# Shaping a minibinder for a Flavobacteriales helix-turn-helix protein

The most distinctive residue of this site is a tyrosine on a long target helix, surrounded in the starting complex by aromatic, aliphatic and acidic binder side chains. The target is a helix-turn-helix domain-containing protein from Flavobacteriales, and the binder is a three-helix design of 93 residues. All structures here are computer models, and every effect on binding is predicted from them rather than measured.

Target sequence: MMIEFISITERIQYIIDNQYNENQKKFAESIGFSPQVVSNIVSGRKSKPSFDVLNAIISTNDDINARWLLTGKGEILKQEQPKQEVANIDYKEKYYKALEKNTELHERIDALQQKLLDSASNMEDNMNRSVG

Starting binder: SEALIDRILSELLVFFSMYDENKANPYFHRFAAEWMKRQLEEIDAEPAEEVSEELIQVREWVKILLKSAIRNYRRAKARALAAAGLPPGGRRN

Structure prediction before any mutation:
Amino acid sequence: MMIEFISITERIQYIIDNQYNENQKKFAESIGFSPQVVSNIVSGRKSKPSFDVLNAIISTNDDINARWLLTGKGEILKQEQPKQEVANIDYKEKYYKALEKNTELHERIDALQQKLLDSASNMEDNMNRSVG
Amino acid sequence: SEALIDRILSELLVFFSMYDENKANPYFHRFAAEWMKRQLEEIDAEPAEEVSEELIQVREWVKILLKSAIRNYRRAKARALAAAGLPPGGRRN
Repeated sequence: MMIEFISITERIQYIIDNQYNENQKKFAESIGFSPQVVSNIVSGRKSKPSFDVLNAIISTNDDINARWLLTGKGEILKQEQPKQEVANIDYKEKYYKALEKNTELHERIDALQQKLLDSASNMEDNMNRSVG
Repeated sequence: SEALIDRILSELLVFFSMYDENKANPYFHRFAAEWMKRQLEEIDAEPAEEVSEELIQVREWVKILLKSAIRNYRRAKARALAAAGLPPGGRRN
């Protein structure tokens, strides 16, 4: 018989029960959020966790399979799999290079936009200088 | 398909790993938002028979994160303008 965890709320409750000995307060403290934030997710309004809460859960509980947490698919705990680690390293290097170039391009766009504004003023200044 | 889901989730995890280092950079959030919009376009292009329950869940997460990225871009940009002594951009009601 398989136990399926249908929602993100149930998967988070499973982590609390099995990694934190059913202690919601300890779980909340470990991820750096108030017990009320956790209570709103797992019992009260059953709110979807925010990006910051998800990031904190994944970072703090680094033995938990993030795909399982997000979708319910796969093993609950990370398996010994260099394949996923290698793929993440490839993507990370790719995205840092892309971010560096993207930042550089946006800084250049901002500078060109400022030069365009200055060029409108400089056209007036250059005309004024030749006229006086 | 499973390959699309695997790729999106792997790349999402990379954005998570970059977040704390880069969250003050408005262009990180814009970069992330542009990436998320492209993923939504790819998901929406899937034929109906290729749309699994898991793909629907992934789409929902990407939508949530896109809204977060846009808000975070606006916040980081406003903070950068305030640090430079420039007025914040106009607000739309």

That tyrosine is target Y95, which meets binder helices 1 and 2. Binder helices 1 and 3 cover another region, containing the target's hydrophobic F51, L54, I58 and L70 and its basic R67 and K73. Each round mutates the current lead, initially the starting binder, and is compared with it.

## Round 1: L9E/E21Y

In binder helix 1, L9 rests against target R67 and E21 hydrogen bonds to target Y96. The double mutant is predicted to bind much more weakly and is dropped. It has no reliable modelled pose, so its contacts are unknown. Burying a charge at position 9 or losing the bond at 21 could be responsible.

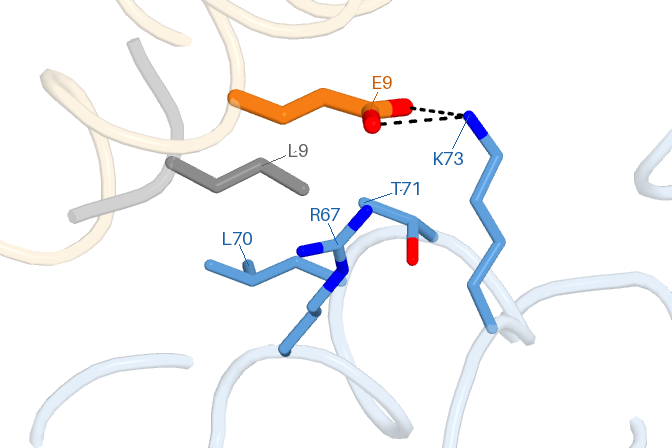
L9E, with the old side chain in gray, the new one in orange, and target R67, L70, T71 and K73 in blue. These views use one predicted model apiece and draw its polar contacts as dashes; the text follows the consensus of the predictions, so the two can differ.

## Round 2: Q57L/W61L

On helix 3, Q57 lies against target T71, while W61 contacts target I8, P49, L54 and L70 and hydrogen bonds to the L70 backbone. Computed binding goes down, so the starting binder stays. The new L57 only grazes T71, and L61 keeps just the packing against L70. Leucine side chains cannot hydrogen bond, which may matter at either position.

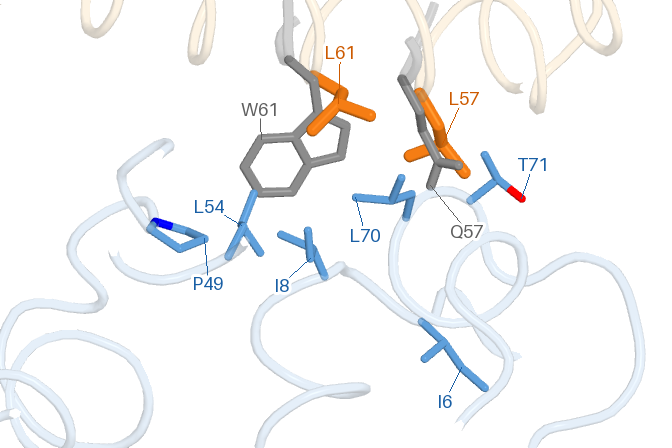
W61L and Q57L with target I8, P49, L54, L70 and T71.

## Round 3: L13Y/E60D

L13 in helix 1 touches target A66, and E60 in helix 3 has no steady partner. This variant is a poorer predicted binder and is set aside. Binder Y13 reaches target I58 and K78, hydrogen bonding to the lysine, and binder R30 gains a bond to target H106. These added contacts do not explain the decline, though tyrosine may be too bulky beside A66.

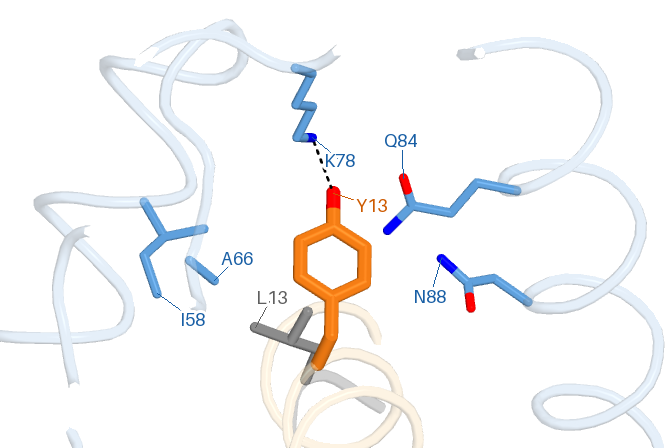
L13Y with target I58, A66 and K78.

## Round 4: N22F/F31Y

N22 in helix 1 hydrogen bonds to target Y96, and F31 in helix 2 sits among target Y95, A98, L99 and N102. Predicted binding is about the same, and neither mutation is kept. F22 trades the bond for packing against Y96 and L99, while Y31 retains only Y95 and A98. A gain and a loss may be cancelling.

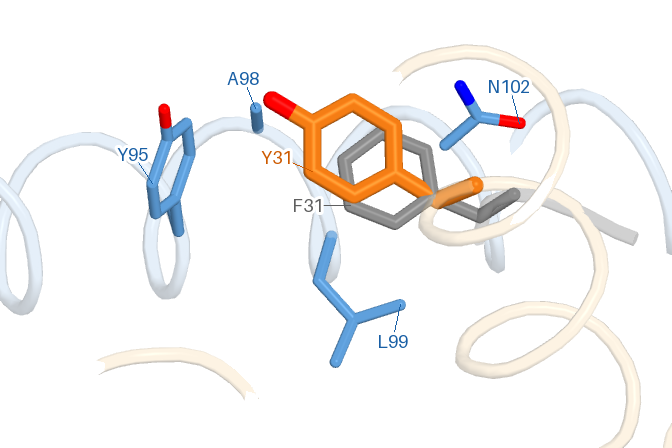
F31Y with target Y95, A98, L99 and N102.

## Round 5: Y19F

This mutation removes the hydroxyl from Y19, a helix 1 residue that leans on target F51. Computed binding holds level, leaving the current lead in place. F19 contacts target F51, D52 and N55, and binder L13 picks up target I58. The hydroxyl therefore appears dispensable.

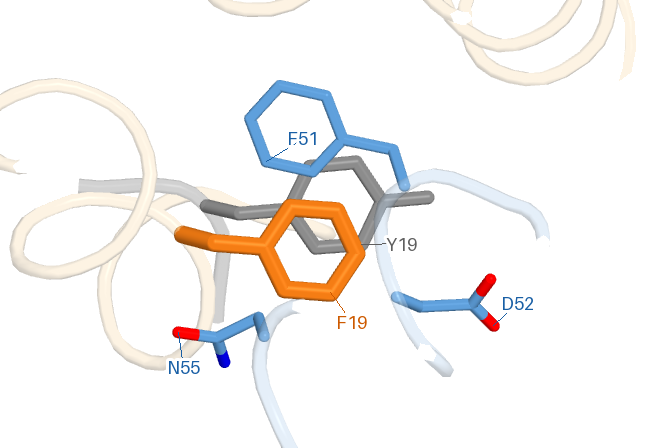
Y19F with target F51, D52 and N55.

## Round 6: V58L/R92N

V58 in helix 3 just brushes target T71, and R92 in the binder's tail makes no lasting contact. The pair is predicted to boost binding, and this variant becomes the current lead. Neither new residue touches the target steadily in this model, so the contacts leave the gain unexplained. Leucine favors helices more than valine does and might steady helix 3, but neither mutation is tested alone.

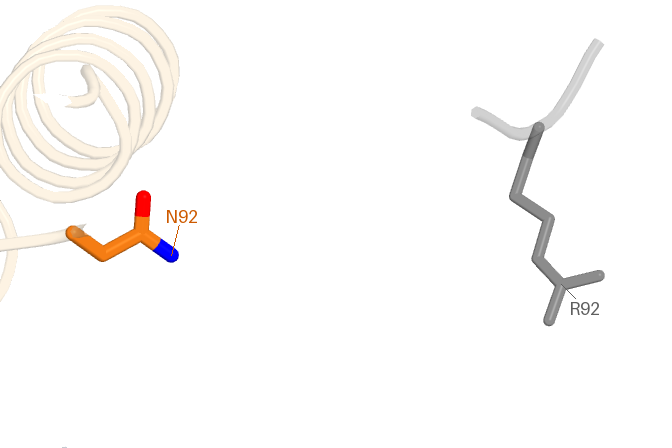
R92N, with the old binder laid onto the new pose and no target residue close enough to draw.

## Round 7: E54K/Q57A

E54 in helix 3 forms a salt bridge with target R67, hydrogen bonds to target T71 and lies against T71 and K73. Binder Q57 also touches T71. Together the mutations are predicted to destabilize the complex severely, and they are discarded. No dependable pose emerges. A lysine facing R67 and K73 is plausibly repelled, and alanine may give up the support that Q57 provides.

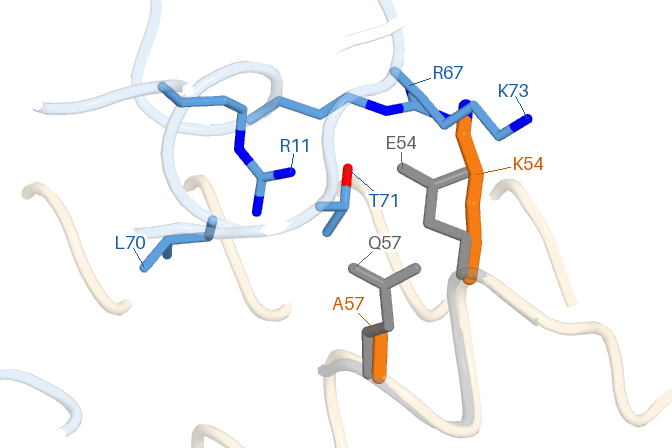
E54K and Q57A laid onto the earlier design's pose, with target R11, R67, T71 and K73.

## Round 8: D6K/R30D

D6 in helix 1 makes a salt bridge with target R67, and R30 in helix 2 rests on target H106. Reversing both charges leaves predicted binding essentially unchanged, so the current lead stands. K6 now sits near the like-charged R67, and D30 has no steady partner. Binder M18 and W35 also lose packing with target L99 and Y95, respectively. The contacts do not account for this tolerance, although solvent may screen the charges.

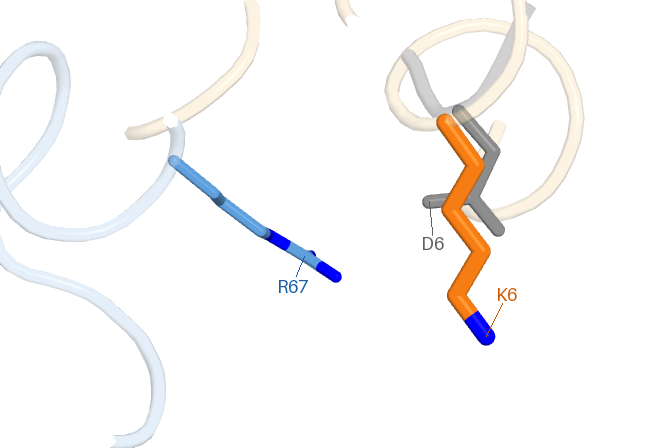
D6K beside target R67.

## Round 9: R91S

R91 lies in the binder's tail, without a regular target contact. The mutant is predicted to bind about as tightly as the current lead and is not adopted. Serine finds no partner either, which suggests that this side chain contributes little.

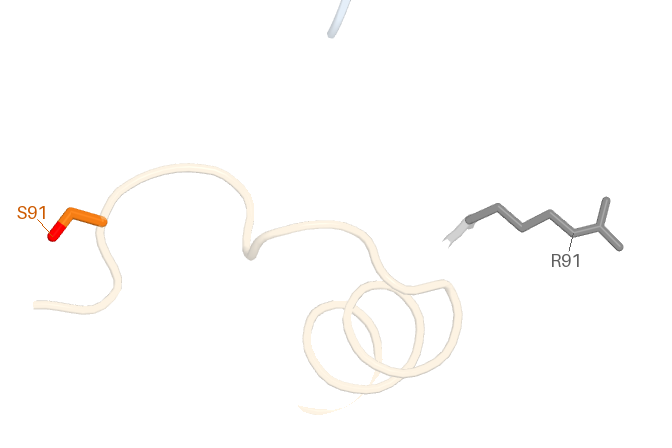
R91S, with the old binder laid onto the new pose and no target residue within drawing range.

## Round 10: Q57N/L65M

Both positions are on helix 3, where Q57 meets target T71 and L65 meets target F51. The combination is predicted to diminish binding and is rejected. The shorter N57 loses contact, whereas M65 touches target F51 and L54. Every Q57 replacement so far accompanies a decline, hinting that glutamine's reach matters, but each comes with a second mutation.

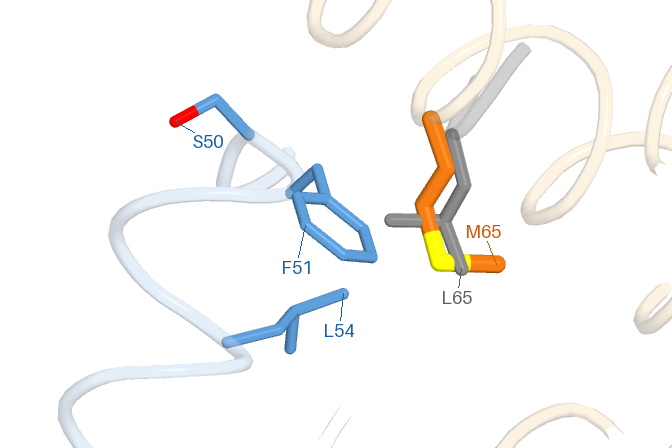
L65M with target S50, F51 and L54.

## Round 11: S10D

S10 in helix 1 sits against target Y91. Computed binding barely moves, and serine stays. Aspartate makes no steady contact, and binder W35 loses both its packing and its hydrogen bond with target Y95. These interactions may be individually modest.

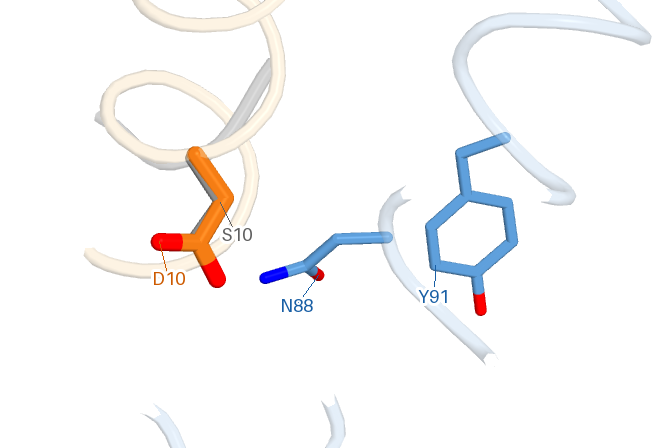
S10D with target N88 and Y91.

## Round 12: E2Y/L12V

In helix 1, E2 forms a salt bridge with target R67, while L12 skims target L70. The variant is predicted to bind more weakly and is not carried forward. Y2 hardly reaches R67, and V12 has no steady contact. Elsewhere, binder N22 and F31 lose target L99, and binder K77 loses its salt bridge to target D110. The missing negative charge could contribute, as could valine's poorer fit in a helix.

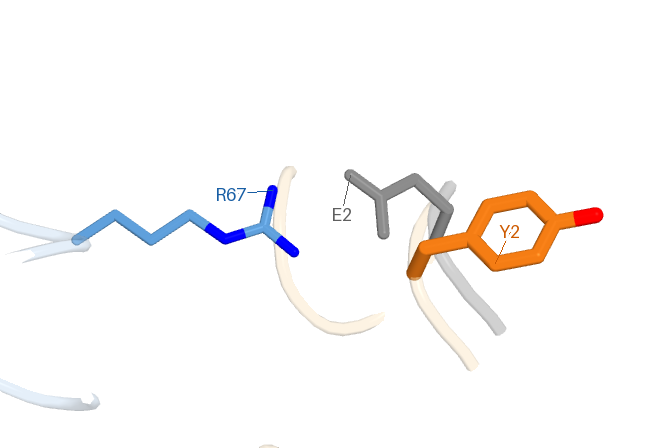
E2Y beside target R67.

## Round 13: F31Y/E54Y

In the current lead, F31 contacts target Y95, A98 and L99, while E54 engages target R67, T71 and K73. Computed binding goes down, and both original residues stay. Y54 still lies against T71 and K73 but forms neither the salt bridge nor the hydrogen bond. Binder Y31, M18 and N22 all lack contact with target L99. Since F31Y belongs to a neutral pair in round 4, E54Y is a suspect, but neither round isolates it.

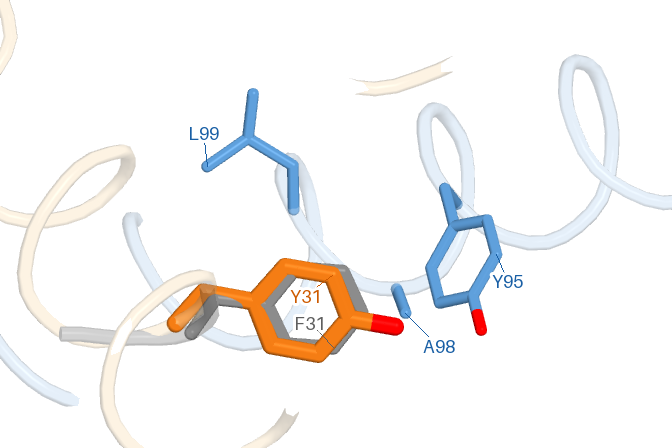
F31Y with target Y95, A98 and L99.

## Round 14: R7Y/F16A

In helix 1, R7 makes glancing contact with target Y91, and F16 nestles among target F51, L54, N55 and I58. The result is a far poorer predicted binder, which is dropped. Its pose is too uncertain to read. The likeliest cause is that alanine leaves a largely hydrophobic patch unfilled, though R7Y may share the blame.

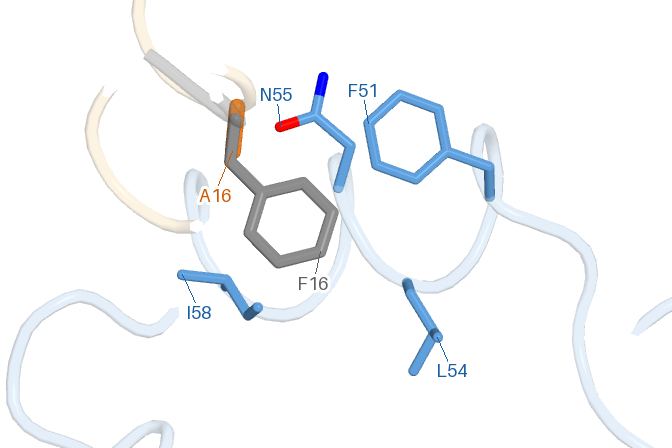
F16A with target F51, L54, N55 and I58.

## Round 15: W61T

The large ring of W61 in helix 3 spans target I8, P49, L54 and L70 and donates a hydrogen bond to the L70 backbone. With threonine here, the design is predicted to bind much more tightly and becomes the current lead, keeping V58L/R92N.

T61 preserves both the bond and the packing with L70. Binder L9 gains target L70 and T71, and binder F16 gains L70, while binder L13 loses target A66. A reasonable inference is that the smaller residue lets helix 1 settle closer without sacrificing the backbone bond. The leucine of round 2 is also smaller than tryptophan, but it cannot make that bond and comes paired with Q57L.

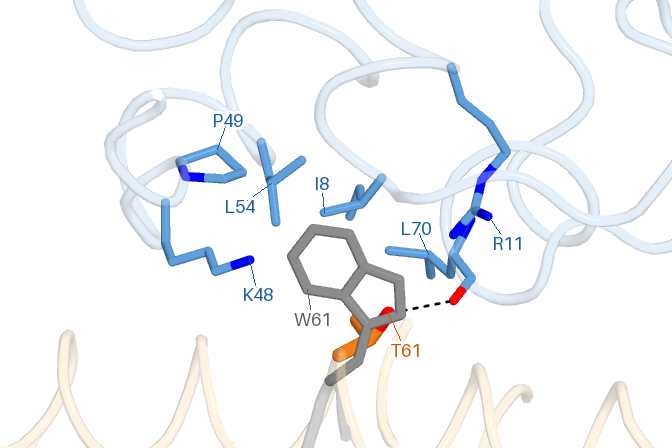
W61T with target I8, P49, L54 and L70.

## Round 16: E54L

Binder E54 now forms salt bridges with target R67 and K73 and hydrogen bonds to target T71. Leucine makes no appreciable difference to predicted binding, so glutamate is retained. L54 lies against target F5 and K73, binder D6 gains a salt bridge to K73, and binder L65 loses the target's own L54. New packing and a substitute ion pair may compensate. The acid thus seems optional in this background, and the declines in rounds 7 and 13 may reflect positive charge, bulk or the accompanying mutations.

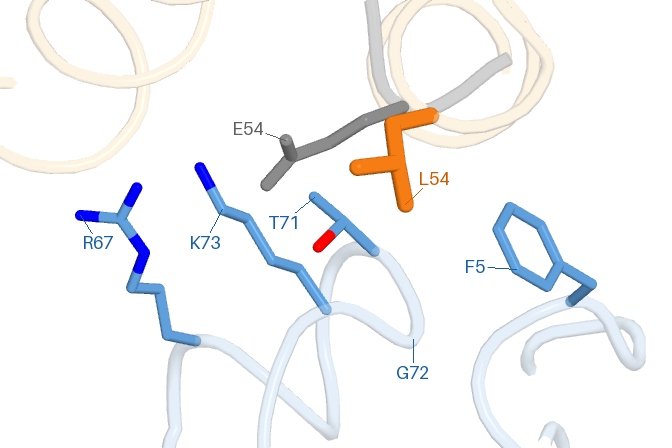
E54L with target F5, R67, T71 and K73.

## Round 17: T61N/S68G

T61 touches target L70 and bonds to its backbone. Further along helix 3, S68 contacts target S50 and F51 and bonds to the F51 backbone. Computed binding falls sharply, and the variant is discarded. N61 keeps its hydrogen bond but packs against target I8 instead of L70, and G68 has no steady contact.

Binder F16, D20 and E53 lose target L70, N55 and F5, respectively, although binder L13 gains target I58 and A66. Glycine may loosen the helix as well as removing a bond, and asparagine may fit less snugly than threonine. Their shares cannot be separated.

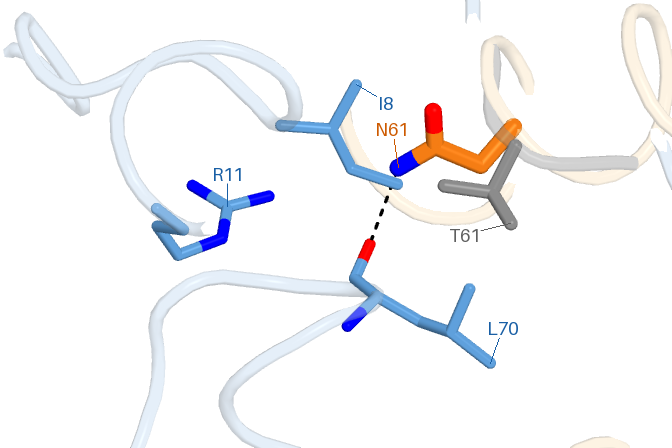
T61N with target I8, R11 and L70.

## Round 18: L9T

L9 in helix 1 now covers target R67, L70 and T71. The threonine variant is a comparable predicted binder, and the current lead is unchanged. T9 keeps only R67, binder L12 picks up target L70, and binder M18 loses target L99. L12 may make up for the smaller side chain, which, unlike the glutamate of round 1, adds no charge.

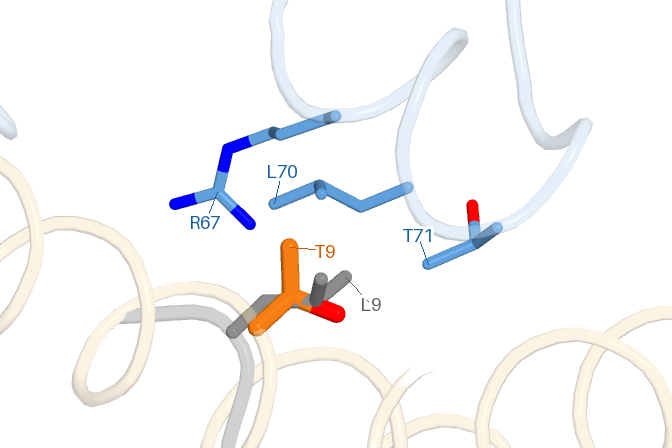
L9T with target R67, L70 and T71.

## Round 19: A32V/G90S

A32 in helix 2 lightly touches target F51, and G90 in the tail has no steady partner. Predicted binding stays about where it is, and neither mutation is taken up. V32 still only grazes F51, and S90 remains unengaged. Binder L13 and N72 gain contacts with target A66 and D52, respectively. These may offset binder M18's lost packing with target L99 and the lost hydrogen bonds from binder D20 and W35 to target N55 and Y95.

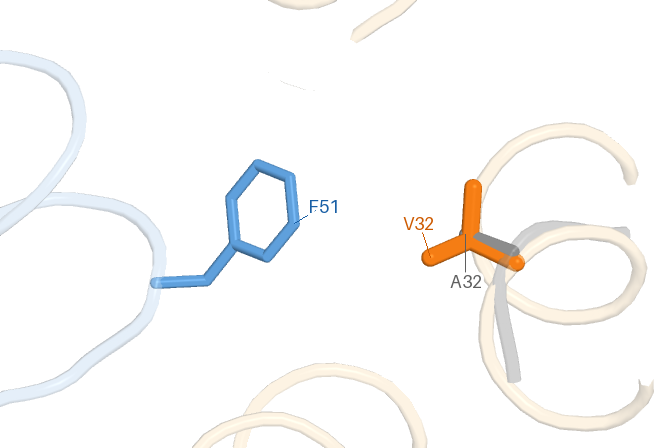
A32V beside target F51.

## The final design and what the target wants

The best design is the round 15 variant, carrying V58L/W61T/R92N. It is predicted to bind much more tightly than the start, with a confidently modelled interface.

Final binder: SEALIDRILSELLVFFSMYDENKANPYFHRFAAEWMKRQLEEIDAEPAEEVSEELIQLRETVKILLKSAIRNYRRAKARALAAAGLPPGGRNN

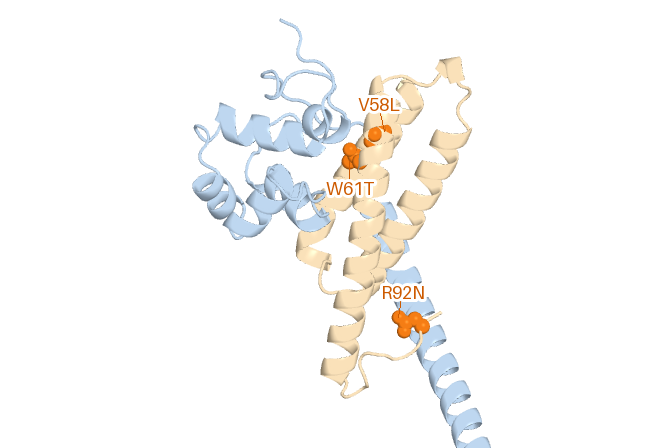
The whole final complex, with the target in pale blue, the binder in pale orange and side chains that differ from the start as orange spheres.

The predictions most clearly favor a compact side chain at binder position 61 that both packs against target L70 and bonds to its backbone, as threonine does. They also favor a large hydrophobic residue at 16 for the patch around target F51, L54 and I58, glutamine at 57 to reach target T71 and R11, and serine at 68 for the F51 backbone. Those preferences rest on paired mutations, as does the one for leucine at 58, which touches target T71 in the final model.

Along the target's long helix, binder E11, V14, F15, M18, F31 and W35 enclose Y95, though most are never varied. Near target R67 and K73, binder acids at 2, 6 and 54 supply salt bridges, with some latitude: position 54 also accepts leucine, and 6 tolerates lysine alongside R30D. Binder position 9 takes leucine or threonine, and 19 takes tyrosine or phenylalanine.

The predictions argue against glutamate at binder position 9, alanine at 16, lysine at 54, glycine at 68, tyrosine at 2, 13 or 54, and shorter or nonpolar residues at 57, although each is seen only in a double mutant. Overall, they favor a close fit around target L70 and F51, with hydrogen bonds to the backbone of both.